Nanobody variants against the flagellar secretion chaperone FliS

Target, FliS from Gammaproteobacteria: MSVRGAAAYQKVGTQSGAEFATPHRLIQMLLEGALEKMVIAKSHLQRNDIQGKGENINWAIRIIGGLQASIDKDKGGEVAETLASLYNYIVTRLSEANSENDISKIDESIAIIHNIKDGWDGISEEADKIHHQQSSQGE

Starting nanobody: QLQLVESGGGLVQAGGSMRLSCAASGSISKLIMGWHRQAPGKQRELVAAIVKEGTLYDDSVKGRFTISRDNTKNTVYLQMNSLKVEDTAVYYCARIALTGTTYYLYWGQGTQVTVSS

The two are predicted to dock like this:
Amino acid sequence: MSVRGAAAYQKVGTQSGAEFATPHRLIQMLLEGALEKMVIAKSHLQRNDIQGKGENINWAIRIIGGLQASIDKDKGGEVAETLASLYNYIVTRLSEANSENDISKIDESIAIIHNIKDGWDGISEEADKIHHQQSSQGE
Amino acid sequence: QLQLVESGGGLVQAGGSMRLSCAASGSISKLIMGWHRQAPGKQRELVAAIVKEGTLYDDSVKGRFTISRDNTKNTVYLQMNSLKVEDTAVYYCARIALTGTTYYLYWGQGTQVTVSS
Repeated sequence: MSVRGAAAYQKVGTQSGAEFATPHRLIQMLLEGALEKMVIAKSHLQRNDIQGKGENINWAIRIIGGLQASIDKDKGGEVAETLASLYNYIVTRLSEANSENDISKIDESIAIIHNIKDGWDGISEEADKIHHQQSSQGE
Repeated sequence: QLQLVESGGGLVQAGGSMRLSCAASGSISKLIMGWHRQAPGKQRELVAAIVKEGTLYDDSVKGRFTISRDNTKNTVYLQMNSLKVEDTAVYYCARIALTGTTYYLYWGQGTQVTVSS
């Protein structure tokens, strides 16, 4: 089982057909995957396919939960706290949408993730890197 | 802070297999974890990543490497099959941590993999 983004990829260098994996791209693919699953779930719900809706909502929740759990509040401060709260809210809204078959909660969740993704897509792929955490030099 | 310790590296003949392990000091079940490698004279590069049930692989290792984890042992694995001399590198386990505006990588100490012809 693999998560793959829909966006076109460029390999560093000239190799044809190769995909360059970066942590920035990985996060893009996770956000894209969450959006895709929520859109698919909405489509299933509109067709009264409750099982298909549930499977896709649960998948989206798993992706978003992983993103939430990966937030470093110590490094990110208030922005990271806000993002963690947004992810927690989305997980809650999707769970409610799933139990209530409520399309409006799916739409709200899509809108929030889309905004998060827009922000992520707009930052440099040279984002801050590398802190070796073997020595916990205290603050 | 989460501590990461890689193990399982060593010398292996081309075409062989090897399994790397990354022991974490705490729960990794919901974290984004990755394996990176740094070959002599090259930059450190992501080769495989795992989040819950999803995986991502660099094209150079697809079909040959498999990332997995055992949440009960707080351990991430990299199964490497059909090894090539160009897979020779120091392999690092990393947590990919998000801040909303960027990401940080928290590395282990690394484990050397040497593939001989």

The site was mostly helical, with a hydrophobic surface around target P23, L26, I27 and L30, a charge at R62, and accessible backbone at S70 and D72. All three CDRs and part of the binder's framework touched the target. Numbering is sequential along each chain and follows no antibody scheme. All structures and binding outcomes here were predicted from modeled complexes, not measured.

Step 1 changed the binder's T to F at position 55, G to Y at 100 and T to F at 102, and came out far behind the start in the prediction. The original residues had only grazed the target, with binder G100 and T102 near target W120. There may have been no room for three rings, but the variant could not be placed reliably.

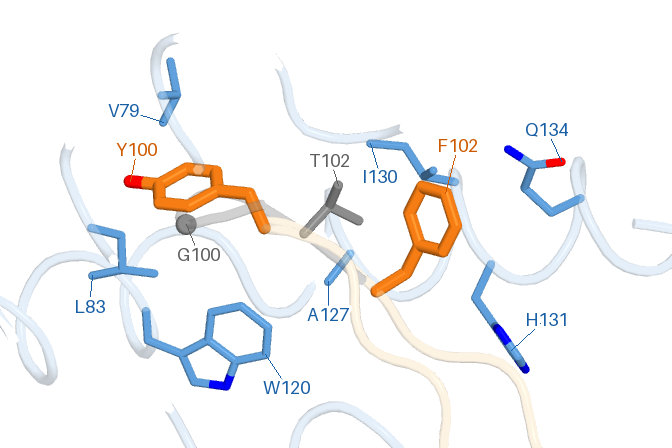
G to Y at 100 and T to F at 102, with old side chains in gray, new ones in orange, and target residues including V79, L83 and W120 in blue. Here and below, any dashes link polar atoms that lie close in one sampled model; the text follows the consensus of the predictions, so the two can differ.

Step 2 combined K to R at position 30, G to V at 54 and R to N at 95, leaving predicted affinity about level. Binder R30 lay against target A69 as the lysine had, V54 gained contact with target W59 and I63, and N95 lost the arginine's marginal contacts. Gains and losses may have cancelled, and the start remained the current lead.

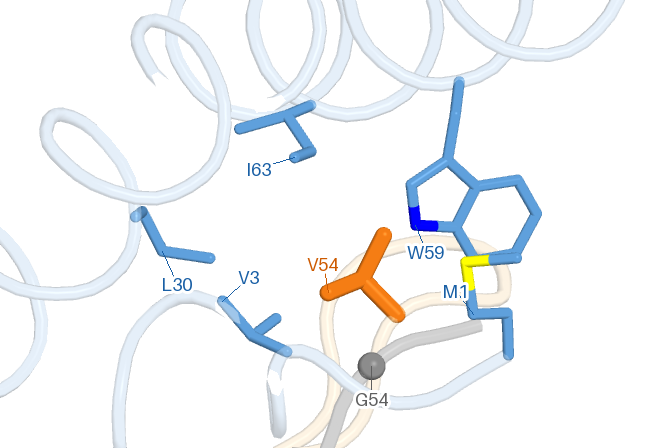
G to V at 54, with target L30, W59 and I63.

In step 3, V to L at position 51, I to D at 96 and L to V at 105 were predicted to destabilize the complex severely. Binder V51 had rested on target L30 and G66, and the other two on target P23. No trustworthy pose emerged, though a carboxylate beside that nonpolar proline was a plausible liability.

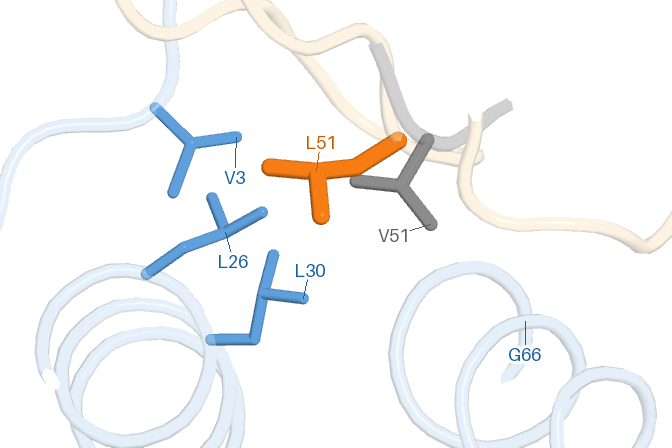
V to L at 51, overlaid on the earlier pose, with target L26, L30 and G66.

Step 4, with E to D at position 53, L to G at 98 and L to A at 105, was expected to reduce affinity sharply. Binder E53 had formed a salt bridge with target R62, L98 had nestled among target I27, L67, S70 and I71, and L105 had covered target P23. Shortening all three probably removed too much interface, and the binding geometry became uncertain.

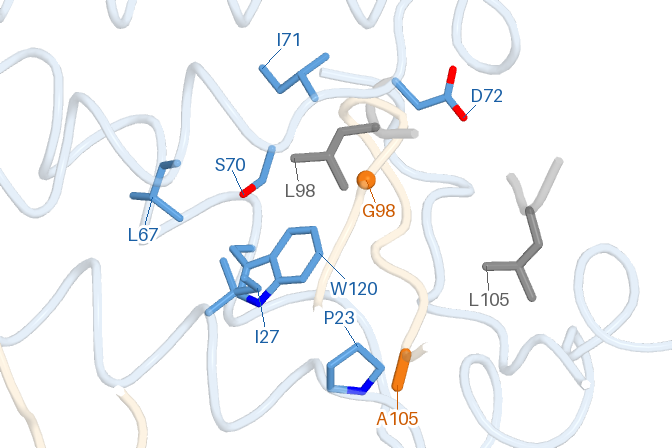
L to G at 98 and L to A at 105, with target P23, I27, L67 and I71.

Step 5 introduced G to Y at position 54 and T to G at both 101 and 102, and came out ahead in the prediction. Where glycine had made no consistent contact, binder Y54 lay against target L30, W59 and I63, a hydrophobic patch suited to a broad ring. Positions 101 and 102 stayed peripheral. The pose shifted, bringing binder I32 against target L30, G66 and L67, while binder V51 left target L30 and binder I96 left target P23. The tyrosine was a likely contributor, though never tested alone. All three mutations passed into the current lead.

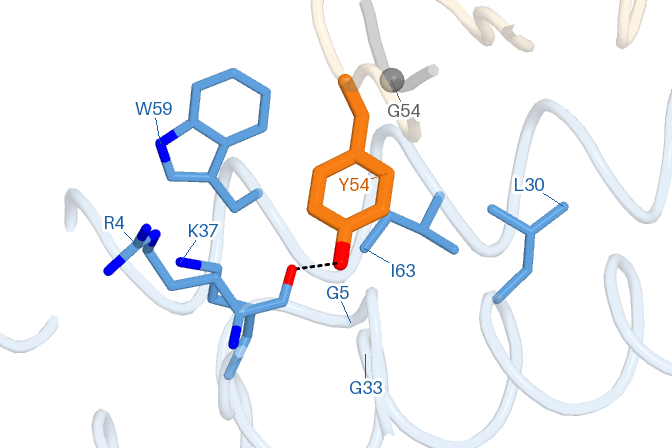
G to Y at 54, with target L30, W59 and I63.

Step 6 tried I to F at position 96, L to F at 98 and Y to T at 104, and fell far behind in the prediction. In the lead, binder I96 touched target L26, Y104 met target K75, and L98 sat among target I27, L67 and I71. Rigid rings may have fitted these aliphatic positions poorly, but there was no dependable pose to check.

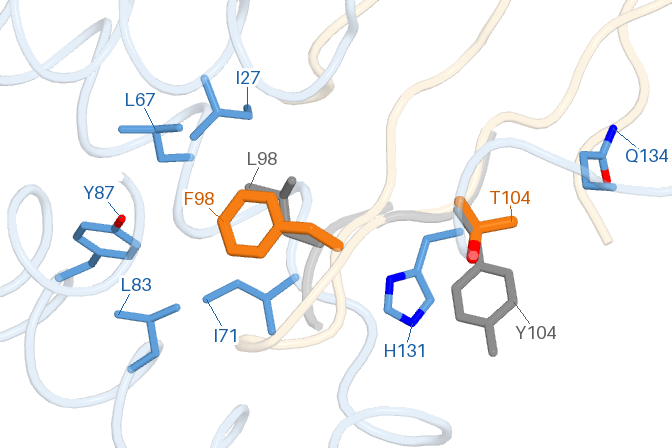
L to F at 98 and Y to T at 104, with target I27, L67 and I71.

For step 7, I to T at position 32, G to W at 100 and G to M at 102 were expected to reduce affinity greatly. Threonine would offer less nonpolar surface to target L30 and L67, while the larger residues might crowd target W120 and I123, which the glycines had only skimmed. Both ideas remained conjecture, since the binder's placement was unresolved.

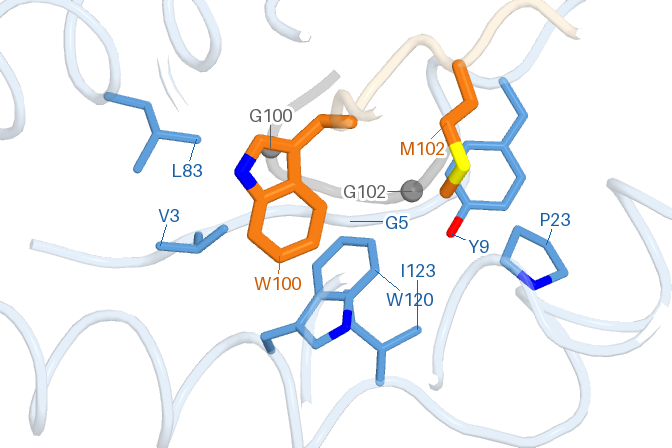
G to W at 100 and G to M at 102, with target L83, W120 and I123.

Step 8 made K to D at position 52, L to S at 56 and Y to M at 103, and was predicted to destabilize the complex strongly. Binder K52 had leaned on target R62, and L56 on target M29 and L30. Binder Y103 had contacted target P23, H24 and W120 and hydrogen-bonded to target D128. Lost hydrophobic and aromatic packing seemed a reasonable explanation, although the new contacts could not be assigned.

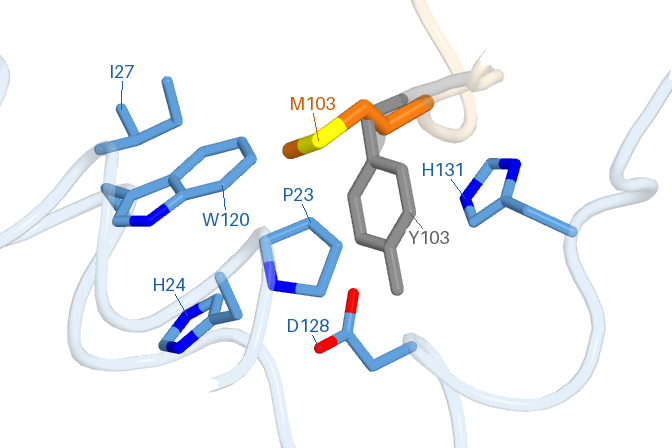
Y to M at 103, overlaid on the earlier pose, with target P23, H24, W120 and D128.

With G to T at position 102, Y to H at 103 and Y to Q at 104, step 9 came out far behind in the prediction. Threonine merely restored a starting residue, so suspicion fell on replacing the tyrosines that had covered target P23, H24, W120 and K75 with smaller polar groups. Again the model settled on no convincing arrangement.

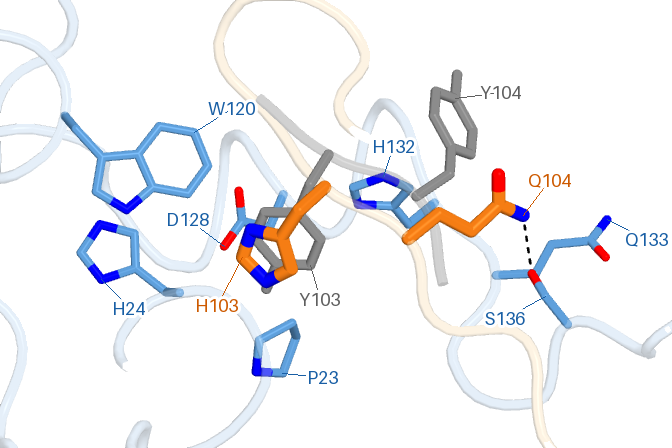
Y to H at 103 and Y to Q at 104, with target P23, H24 and W120.

Step 10 brought K to D at position 52, G to L at 101 and L to V at 105, and was expected to enhance affinity. Binder D52 stayed against target R62, plausibly relieving repulsion between like charges. Binder L101 made a firm nonpolar contact with target I123, V105 kept target P23, and V51 regained target L30. This became the current lead. Two of its mutations had appeared in steps 3 and 8, so a poor combination need not condemn each member.

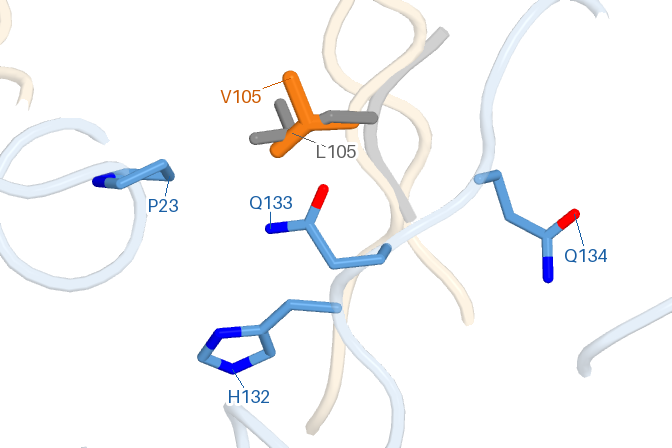
L to V at 105, with target P23, H132, Q133 and Q134.

In step 11, A to S at position 97, L to G at 101 and V to L at 105 left predicted stability essentially unchanged. Binder S97 stayed marginal and G101 only brushed target I123, but L105 added a backbone hydrogen bond to target Q133, and D52 formed a salt bridge with target R62. A tie despite two reversions hinted that D52 mattered in step 10, without isolating it. The lead was kept.

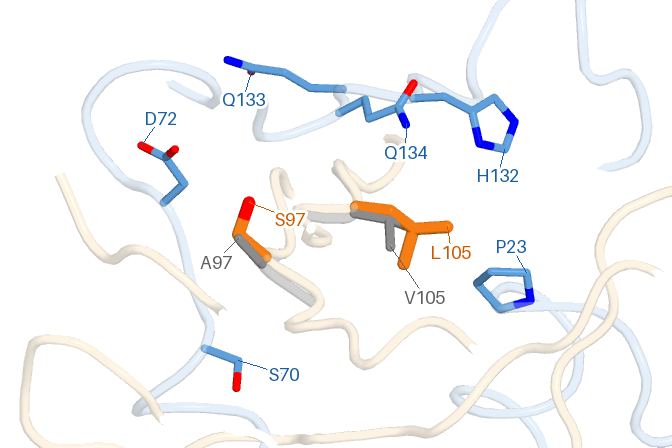
V to L at 105 and A to S at 97, with target P23, S70, D72 and Q133.

Step 12 combined Y to L at position 54, L to R at 98 and T to Y at 99, and was predicted to destabilize the complex greatly. Binder L54 kept target W59 but lost L30 and I63. Binder R98 preserved the backbone hydrogen bonds to target S70 and D72, yet traded target I27 and L67 for L83 and W120, while binder Y99 retained target K75 and G76. Thinner packing and a charge in hydrophobic surroundings were the likely costs.

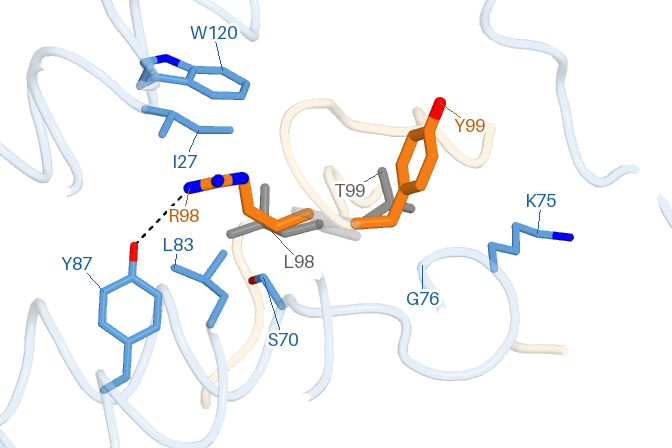
L to R at 98 and T to Y at 99, with target I27, K75, L83 and W120.

Step 13, with D to E at position 52, T to F at 99 and Y to W at 106, came out behind in the prediction. Binder E52 still met target R62, F99 exchanged target K75 for H131, and W106 lost the tyrosine's contact with target Q134. The bulkier rings perhaps suited this polar edge less well.

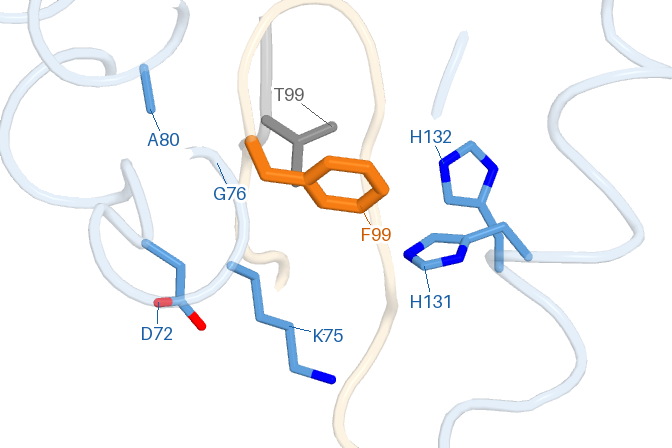
T to F at 99, with target K75, G76 and H131.

In step 14, D to R at position 52, L to M at 56 and Y to L at 103 were expected to reduce affinity substantially. Binder R52 scarcely reached target R62, consistent with charge repulsion, and M56 exchanged target F20 for L26. Binder L103 kept the tyrosine's partners, though perhaps with a poorer fit against their rings.

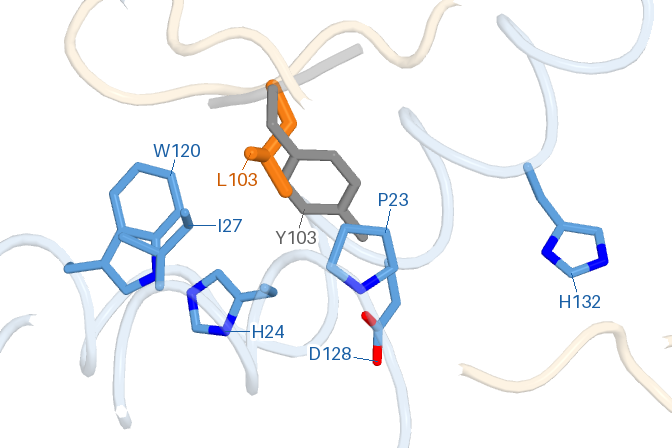
Y to L at 103, with target P23, H24 and W120.

Step 15 changed I to V at position 32, D to S at 58 and G to R at 100, and landed far behind in the prediction. Binder V32 kept its backbone hydrogen bond to target S70 but no longer reached target L67, and S58 lost target F20. Binder R100 met target V79 while neighboring T99 left target K75 and G76, suggesting that the added bulk displaced the loop.

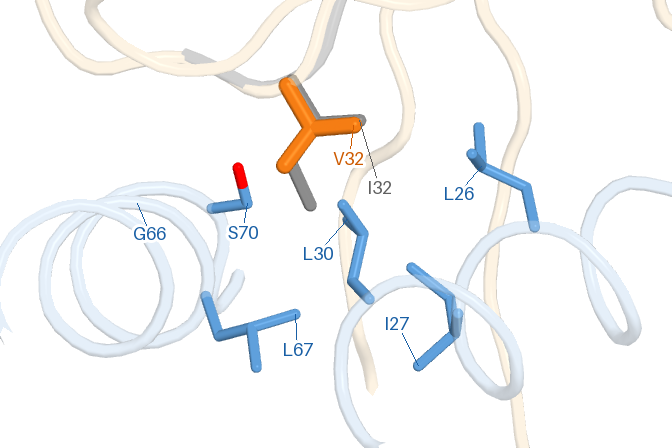
I to V at 32, with target L30, L67 and S70.

The best design overall was the variant from step 10: QLQLVESGGGLVQAGGSMRLSCAASGSISKLIMGWHRQAPGKQRELVAAIVDEYTLYDDSVKGRFTISRDNTKNTVYLQMNSLKVEDTAVYYCARIALTGLGYYVYWGQGTQVTVSS

Relative to the start, it carried K to D at position 52, G to Y at 54, T to L at 101, T to G at 102 and L to V at 105. It came out far ahead of the start in the prediction, with a confidently modeled interface.

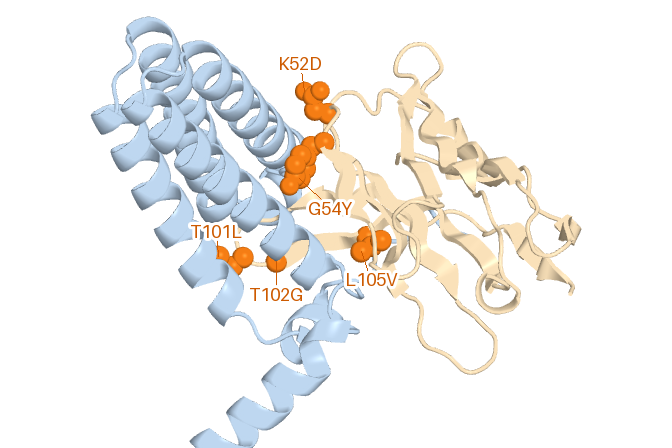
The whole final complex, with the target in pale blue, the binder in pale orange, and side chains that differ from the start as orange spheres.

Against FliS, the predictions favored aliphatic binder residues on the hydrophobic helices: I32 and L98, both also anchored by backbone hydrogen bonds, along with V51 and L56. They favored tyrosine at binder position 54 against target L30, W59 and I63, and at 103 against target P23, H24 and W120, with acidic binder residues at 52 and 53 beside target R62. Binder position 101 tolerated glycine or leucine, and 105 leucine or valine. Because mutations came in groups, the things to avoid were inferences too: shortening the hydrophobic anchors, putting charge among them, facing target R62 with a positive residue, and adding bulk at binder position 99 or 100.